Fitting a nanobody to a helical face of CqsS

The chemical problem at this site is to cover a greasy patch while accommodating the acidic side chains around it. The target is the CAI-1 autoinducer sensor kinase/phosphatase CqsS, or possibly one domain of it, and the site spans helices and neighboring loops.

Target sequence: MENRKKKILVFDDEKTILDVFTIIFAENGYEVEISETSHDILERVESFQPDLILMDNWIPNIGGIQALKLLRKKEEYKNIPVIYISANSDISALAKKAEADDFIAKPFDLVALENLVGKFLCKN

Starting nanobody: EVQLVESGGGLVQAGGSLRLSCVASGITIRNNVMAWYRQPPGNERDWVATITRKGTYYADSVKGRFTVSRDNAKNTLYLQMNSLEPEDTATYYCWDLNYNIWGQGTLVTVSS

Every structure and outcome here is computed, so each verdict on binding reflects a predicted interface rather than a measurement. Numbering runs sequentially along each chain, without an antibody scheme. Substitutions are always in the binder, and each mutant is compared with the parent sequence, the best design up to that point.

Problem: Binder Thr52, in CDR2, rests against target Glu27 and hydrogen bonds to it. What does Thr52→Leu do?

Solution: The substitution is computed to be strongly unfavorable, and no reliable complex emerges. Leucine is larger and lacks a hydroxyl, so it probably fits poorly beside the carboxylate. The parent stays.

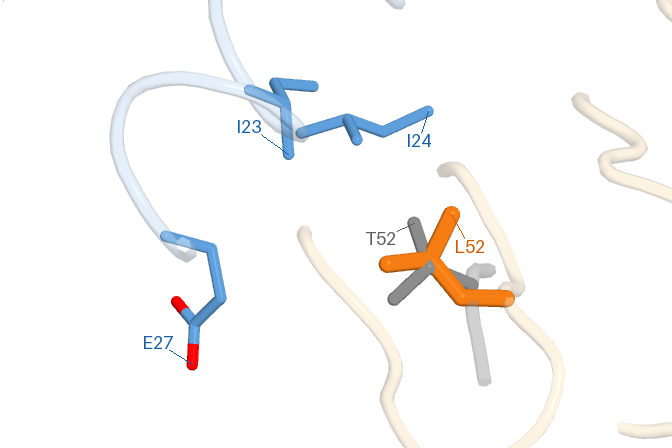
Thr52→Leu near target Ile23, Ile24 and Glu27, with the old side chain gray, the new one orange and target residues blue. These views use one predicted model apiece and draw its polar contacts as dashes; the text goes by what most predictions agree on, which may be fewer bonds.

Problem: Asn98, in CDR3, hydrogen bonds to the backbone of target Phe108. How does Asn98→Gln fare?

Solution: This mutant is a better predicted binder and becomes the parent sequence. Yet Gln98 only grazes target Pro107 and Phe108 in this model, and binder Val33 loses touch with target Leu110. The contacts do not explain the gain.

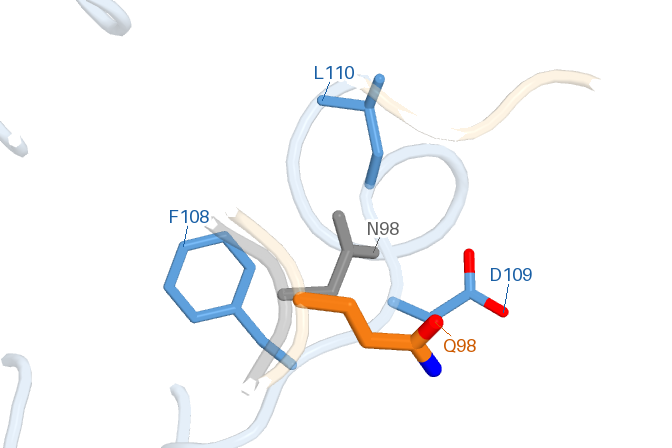
Asn98→Gln beside target Phe108, Asp109 and Leu110.

Problem: Arg53 in CDR2 forms a salt bridge with target Glu114, Gln98 brushes the Pro107 loop, and Asn100 hydrogen bonds to target Glu14. What follows from Arg53→Ile, Gln98→Lys and Asn100→Lys?

Solution: The calculation heavily disfavors the trio and cannot place the binder with confidence. No single substitution can be blamed, but adding lysines near an acidic surface is evidently no guarantee of improvement.

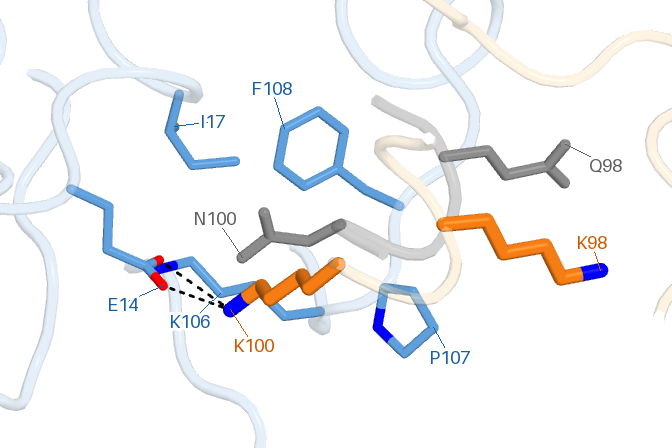
Asn100→Lys and Gln98→Lys with target Glu14, Ile17, Lys106, Pro107 and Phe108.

Problem: Thr52 and Arg53 engage target Glu27 and Glu114, respectively. What happens with Thr52→Asp and Arg53→Val?

Solution: The result is a far poorer predicted binder, again without a dependable pose. Aspartate would put negative charge beside Glu27, a plausible cause, although the salt bridge is removed at the same time.

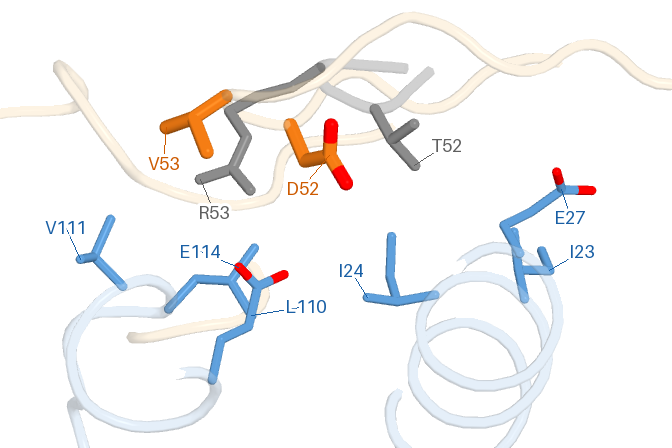
Thr52→Asp and Arg53→Val near target Ile24, Glu27, Leu110 and Glu114.

Problem: Lys54, in CDR2, lies against target Glu27 and hydrogen bonds to Asn28. Does Lys54→Arg change anything?

Solution: Predicted binding is essentially unchanged, so the parent keeps lysine. Arginine makes the same contacts, suggesting that either long, basic side chain serves.

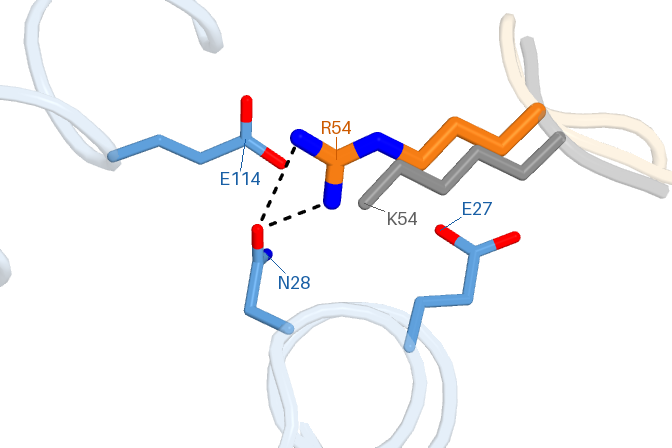
Lys54→Arg with target Glu27, Asn28 and Glu114.

Problem: In CDR3, Leu97 contacts target Val20 and Phe108, while Tyr99 sits on Pro107. What is the effect of Leu97→Phe and Tyr99→Phe?

Solution: The pair is favored by the calculation, and both enter the parent sequence. Phe97 reaches target Ile17, Phe21 and Leu110 as well as the old partners, and Phe99 stays on Pro107. Binder Val33 loses target Ile24, and binder Tyr37 its hydrogen bond to Asp19. Fuller coverage of the greasy patch may help, but so may removing the tyrosine hydroxyl.

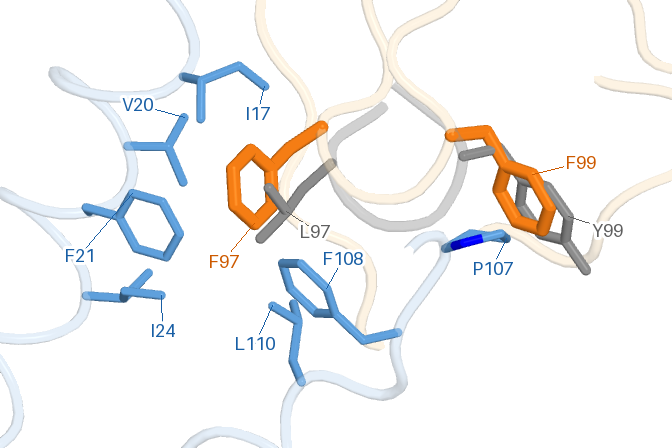
Leu97→Phe and Tyr99→Phe among target Ile17, Val20, Phe21, Pro107, Phe108 and Leu110.

Problem: Thr50 in CDR2 touches target Ile23, Arg53 pairs with Glu114, and Phe97 covers the hydrophobic patch. How do Thr50→Ile, Arg53→Lys and Phe97→Trp perform?

Solution: Together they are computed to be unfavorable. Ile50 keeps its partner, Lys53 finds no lasting one, and Trp97 adds a hydrogen bond to the target's Phe108 backbone. Binder Trp95 and Phe99 lose target Ile17 and Pro107, respectively, so the larger ring may displace its neighbors. Binder Asp46 also gains a salt bridge with target Lys15 but approaches the like-charged Asp19.

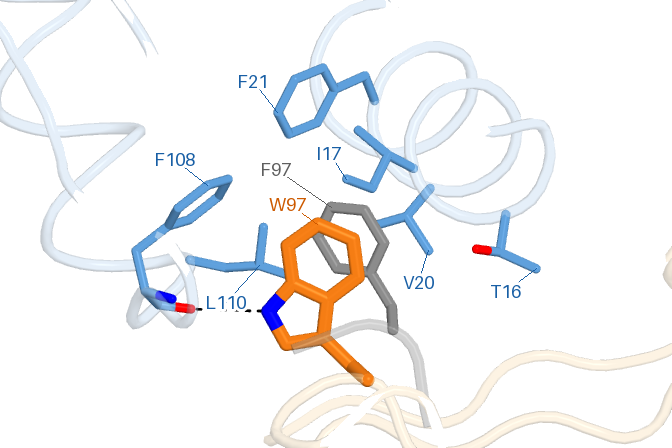
Phe97→Trp amid target Ile17, Val20, Phe21, Phe108 and Leu110.

Problem: Thr52 and Tyr57 of CDR2 both hydrogen bond to target Glu27, and Tyr57 also leans on Ile23. What comes of Thr52→Asn and Tyr57→Met?

Solution: The calculation disfavors this mutant by a wide margin. Asn52 retains the hydrogen bond but now rests on target Ile24, Met57 holds only Ile23, and binder Lys54 slips off Glu27. The snug enclosure of that glutamate seems to matter beyond any one hydrogen bond.

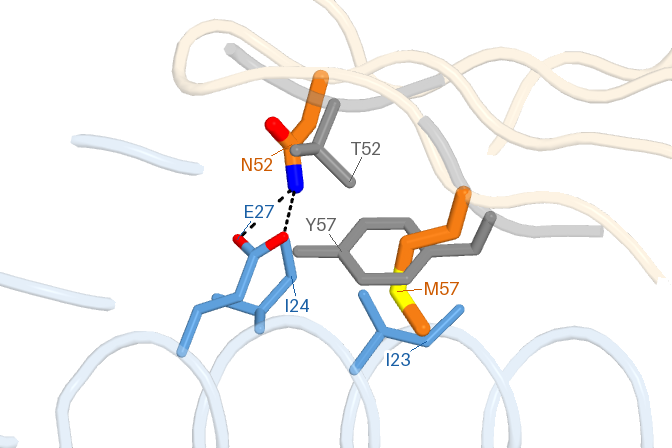
Thr52→Asn and Tyr57→Met beside target Ile23, Ile24 and Glu27.

Problem: Tyr57 spans target Ile23 and Glu27, while Asn100 contacts Glu14 and Ile17. Where do Tyr57→Lys and Asn100→Asp lead?

Solution: They give a poorer predicted binder. Lys57 touches Ile23 but, despite its charge, does not engage Glu27, and Asp100 sits near the similarly charged Glu14. Either could outweigh the backbone hydrogen bond that binder Gln98 gains with target Phe108.

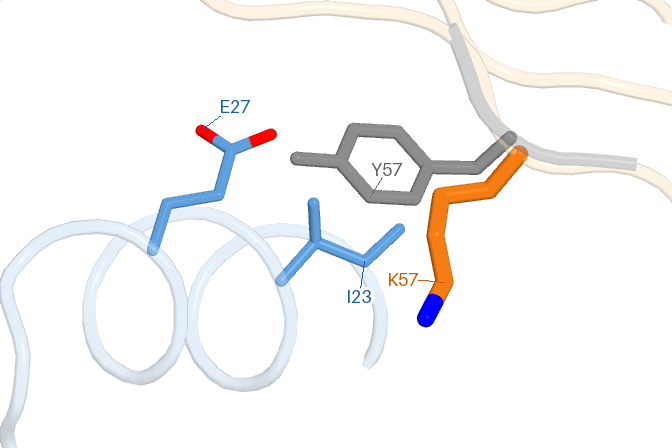
Tyr57→Lys with target Ile23 and Glu27.

Problem: Asn32, in CDR1, has no persistent contact with the target. What does Asn32→Pro do?

Solution: The substitution is computed to be neutral and is not kept. Proline makes no steady contact either, and the loop apparently tolerates its rigidity.

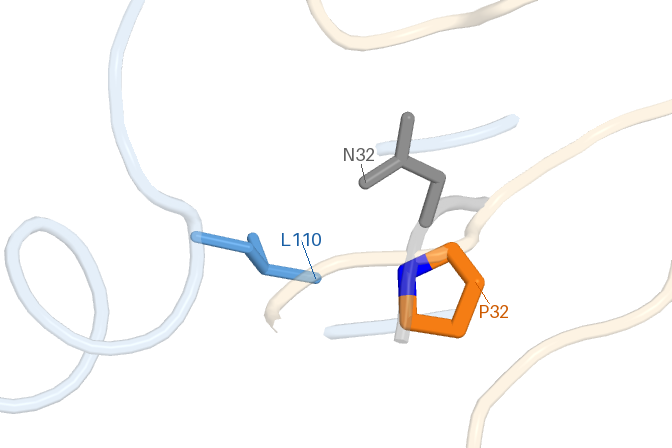
Asn32→Pro with target Leu110.

Problem: Asn31 in CDR1 skims target Leu110, and Arg53 bridges to Glu114. How do Asn31→Asp and Arg53→Gly fare?

Solution: The calculation has no real preference, and the parent stands. Asp31 skims Leu110 as before, while Gly53 loses contact with the target. The salt bridge therefore looks dispensable in this parent.

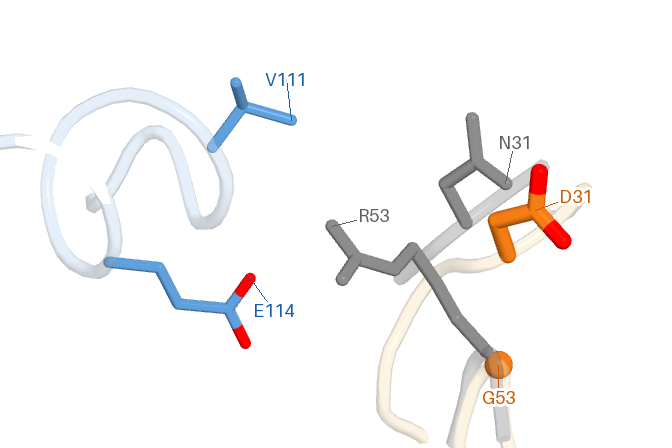
Arg53→Gly and Asn31→Asp near target Val111 and Glu114.

Problem: Trp95, in CDR3, lies across target Thr16, Ile17 and Val20. What is the effect of Trp95→Asp?

Solution: This mutant is a much poorer predicted binder. Asp95 makes no stable contact, binder Phe99 leaves target Pro107, and binder Asn100 loses its hydrogen bond to Glu14. A small carboxylate cannot cover a mostly nonpolar helix face, and the indole probably also supports the rest of CDR3.

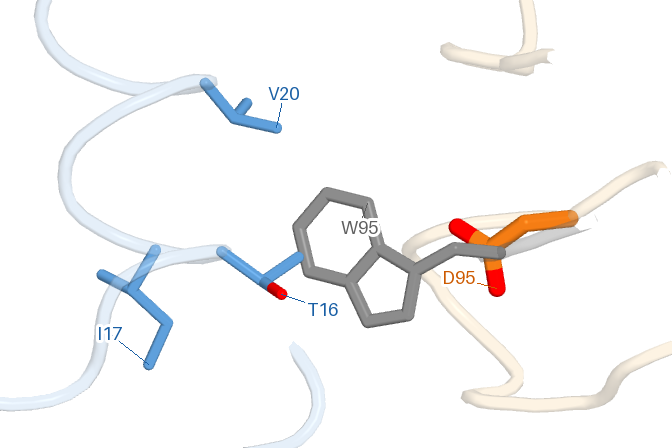
Trp95→Asp opposite target Thr16, Ile17 and Val20.

Problem: Val33, in CDR1, touches target Val20 and Leu110, and Arg53 pairs with Glu114. What happens with Val33→Ser and Arg53→Tyr?

Solution: The combination is computed to be markedly unfavorable. Ser33 hardly reaches Leu110, while Tyr53 rests on target Val111 and hydrogen bonds to Glu114. Despite some new framework contacts, binder Thr50 loses target Ile23 and Thr52 trades Glu27 for Ile24. The bulky ring may shift CDR2, or serine may be too polar for the patch.

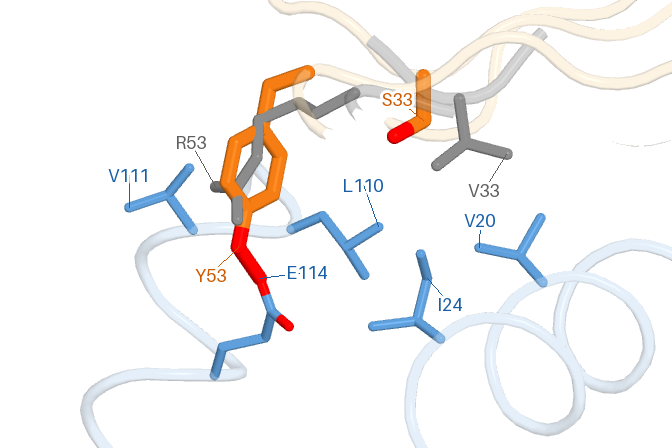
Arg53→Tyr and Val33→Ser with target Val20, Ile24, Leu110, Val111 and Glu114.

Problem: Arg53 meets target Glu114, Phe97 fills the hydrophobic patch, and Gln98 is now modelled hydrogen bonding to the Phe108 backbone. What follows from Arg53→Ala, Phe97→Leu and Gln98→Trp?

Solution: This set is strongly disfavored by the calculation. Ala53 loses contact, Leu97 keeps only target Val20 and Phe108, and Trp98 merely grazes the loop. Binder Phe99 also leaves target Pro107. Tryptophan is a reasonable suspect, since leucine served at position 97 before and glycine was tolerated at 53, but it is not tested alone.

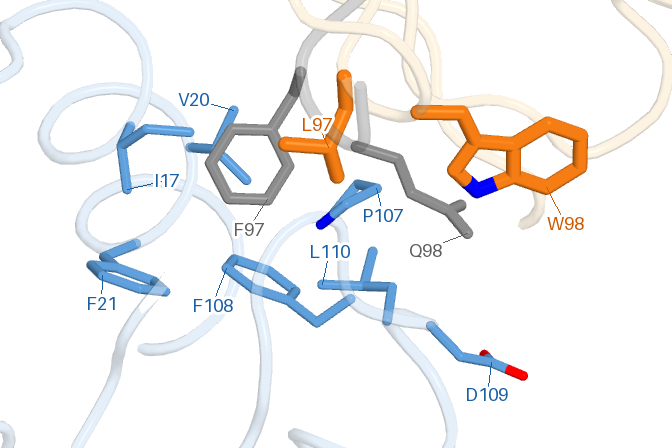
Phe97→Leu and Gln98→Trp near target Val20, Phe21, Pro107, Phe108 and Leu110.

Problem: Arg53 and Asn100 reach target Glu114 and Glu14, respectively. How do Arg53→Leu and Asn100→Asp perform?

Solution: Predicted binding stays about level, and neither is adopted. Leu53 has no steady partner, and Asp100 remains on target Ile17 despite the nearby charge of Glu14. This suggests that Tyr57→Lys was the costlier substitution when it accompanied Asp100.

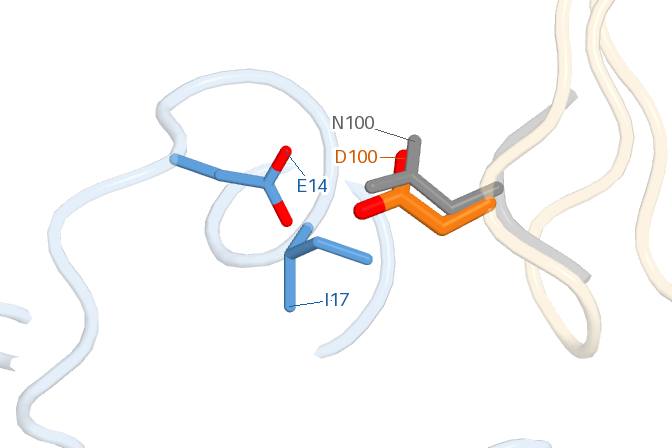
Asn100→Asp beside target Glu14 and Ile17.

Problem: Ile29 in CDR1 makes no regular target contact, while Val33 and Phe97 both touch target Val20 and Leu110. What comes of Ile29→Val, Val33→Ala and Phe97→Leu?

Solution: The mutant is a better predicted binder, and all three pass into the parent sequence. Val29 stays out of the interface, Ala33 only brushes the patch, and Leu97 contacts target Ile17, Phe21 and Phe108. Binder Asn31 now settles on target Val111, and Arg53 on both Leu110 and Val111. Smaller side chains may let these loops sit closer, though the credit cannot be divided.

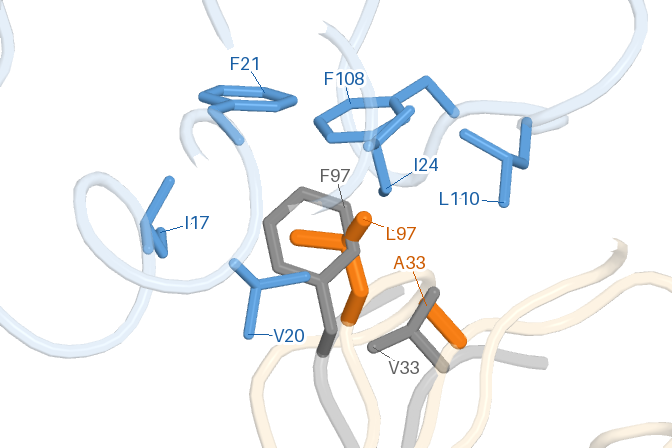
Phe97→Leu and Val33→Ala among target Ile17, Val20, Phe21, Ile24, Phe108 and Leu110.

Problem: Thr50 touches target Ile23, Arg53 lies along Leu110, Val111 and Glu114, and Tyr57 holds Ile23 and Glu27. What do Thr50→Glu, Arg53→His and Tyr57→Phe do?

Solution: They are computed to be very unfavorable, leaving no trustworthy pose to inspect. A charge beside Ile23, a shorter side chain at 53 and the missing hydroxyl for Glu27 could each contribute.

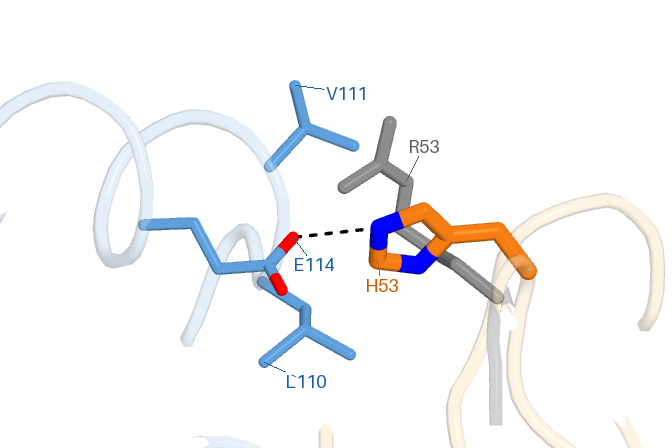
Arg53→His with target Leu110, Val111 and Glu114.

The best design overall carries Ile29→Val, Val33→Ala, Asn98→Gln and Tyr99→Phe, with position 97 back at leucine. It is a far better predicted binder than the starting nanobody, and its interface is modelled with confidence.

Final sequence: EVQLVESGGGLVQAGGSLRLSCVASGITVRNNAMAWYRQPPGNERDWVATITRKGTYYADSVKGRFTVSRDNAKNTLYLQMNSLEPEDTATYYCWDLQFNIWGQGTLVTVSS

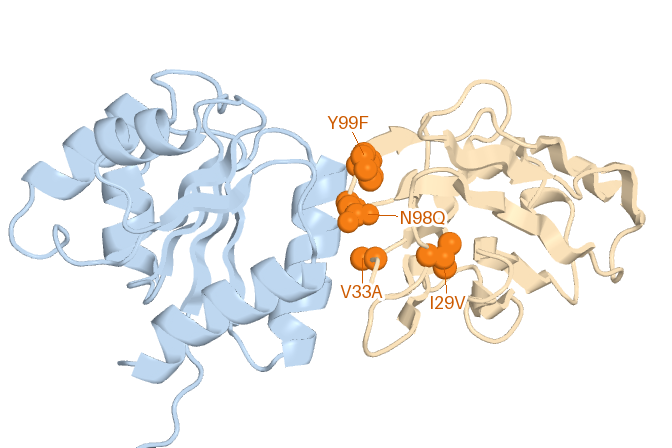
The final complex, with the target pale blue, the binder pale orange and side chains that differ from the start shown as orange spheres.

The predictions favor a nonpolar center with well-fitted polar edges. In CDR3, that means tryptophan at 95 over target Thr16, Ile17 and Val20, leucine or phenylalanine at 97 against Ile17, Phe21 and Phe108, and phenylalanine at 99 on Pro107. Glutamine is favored at 98, where the final model shows a backbone-to-backbone hydrogen bond with target Phe108. Binder Tyr37 and Trp102 add framework contacts with target Thr16.

In CDR2, the calculation favors surrounding target Glu27 with a small hydroxyl side chain at 52, lysine or arginine at 54 and tyrosine at 57, with Thr50 on neighboring Ile23. A small nonpolar residue suits position 33. The contacts of binder Arg53 with Glu114 and Asn100 with Glu14 look more negotiable, at least in the parent where losing them made little difference.

The predictions argue most directly against aspartate at 95 and leucine at 52. Less certainly, because the evidence comes from combined substitutions, they discourage replacing Tyr57, placing acids at 50 or 52, and crowding 97 or 98 with tryptophan.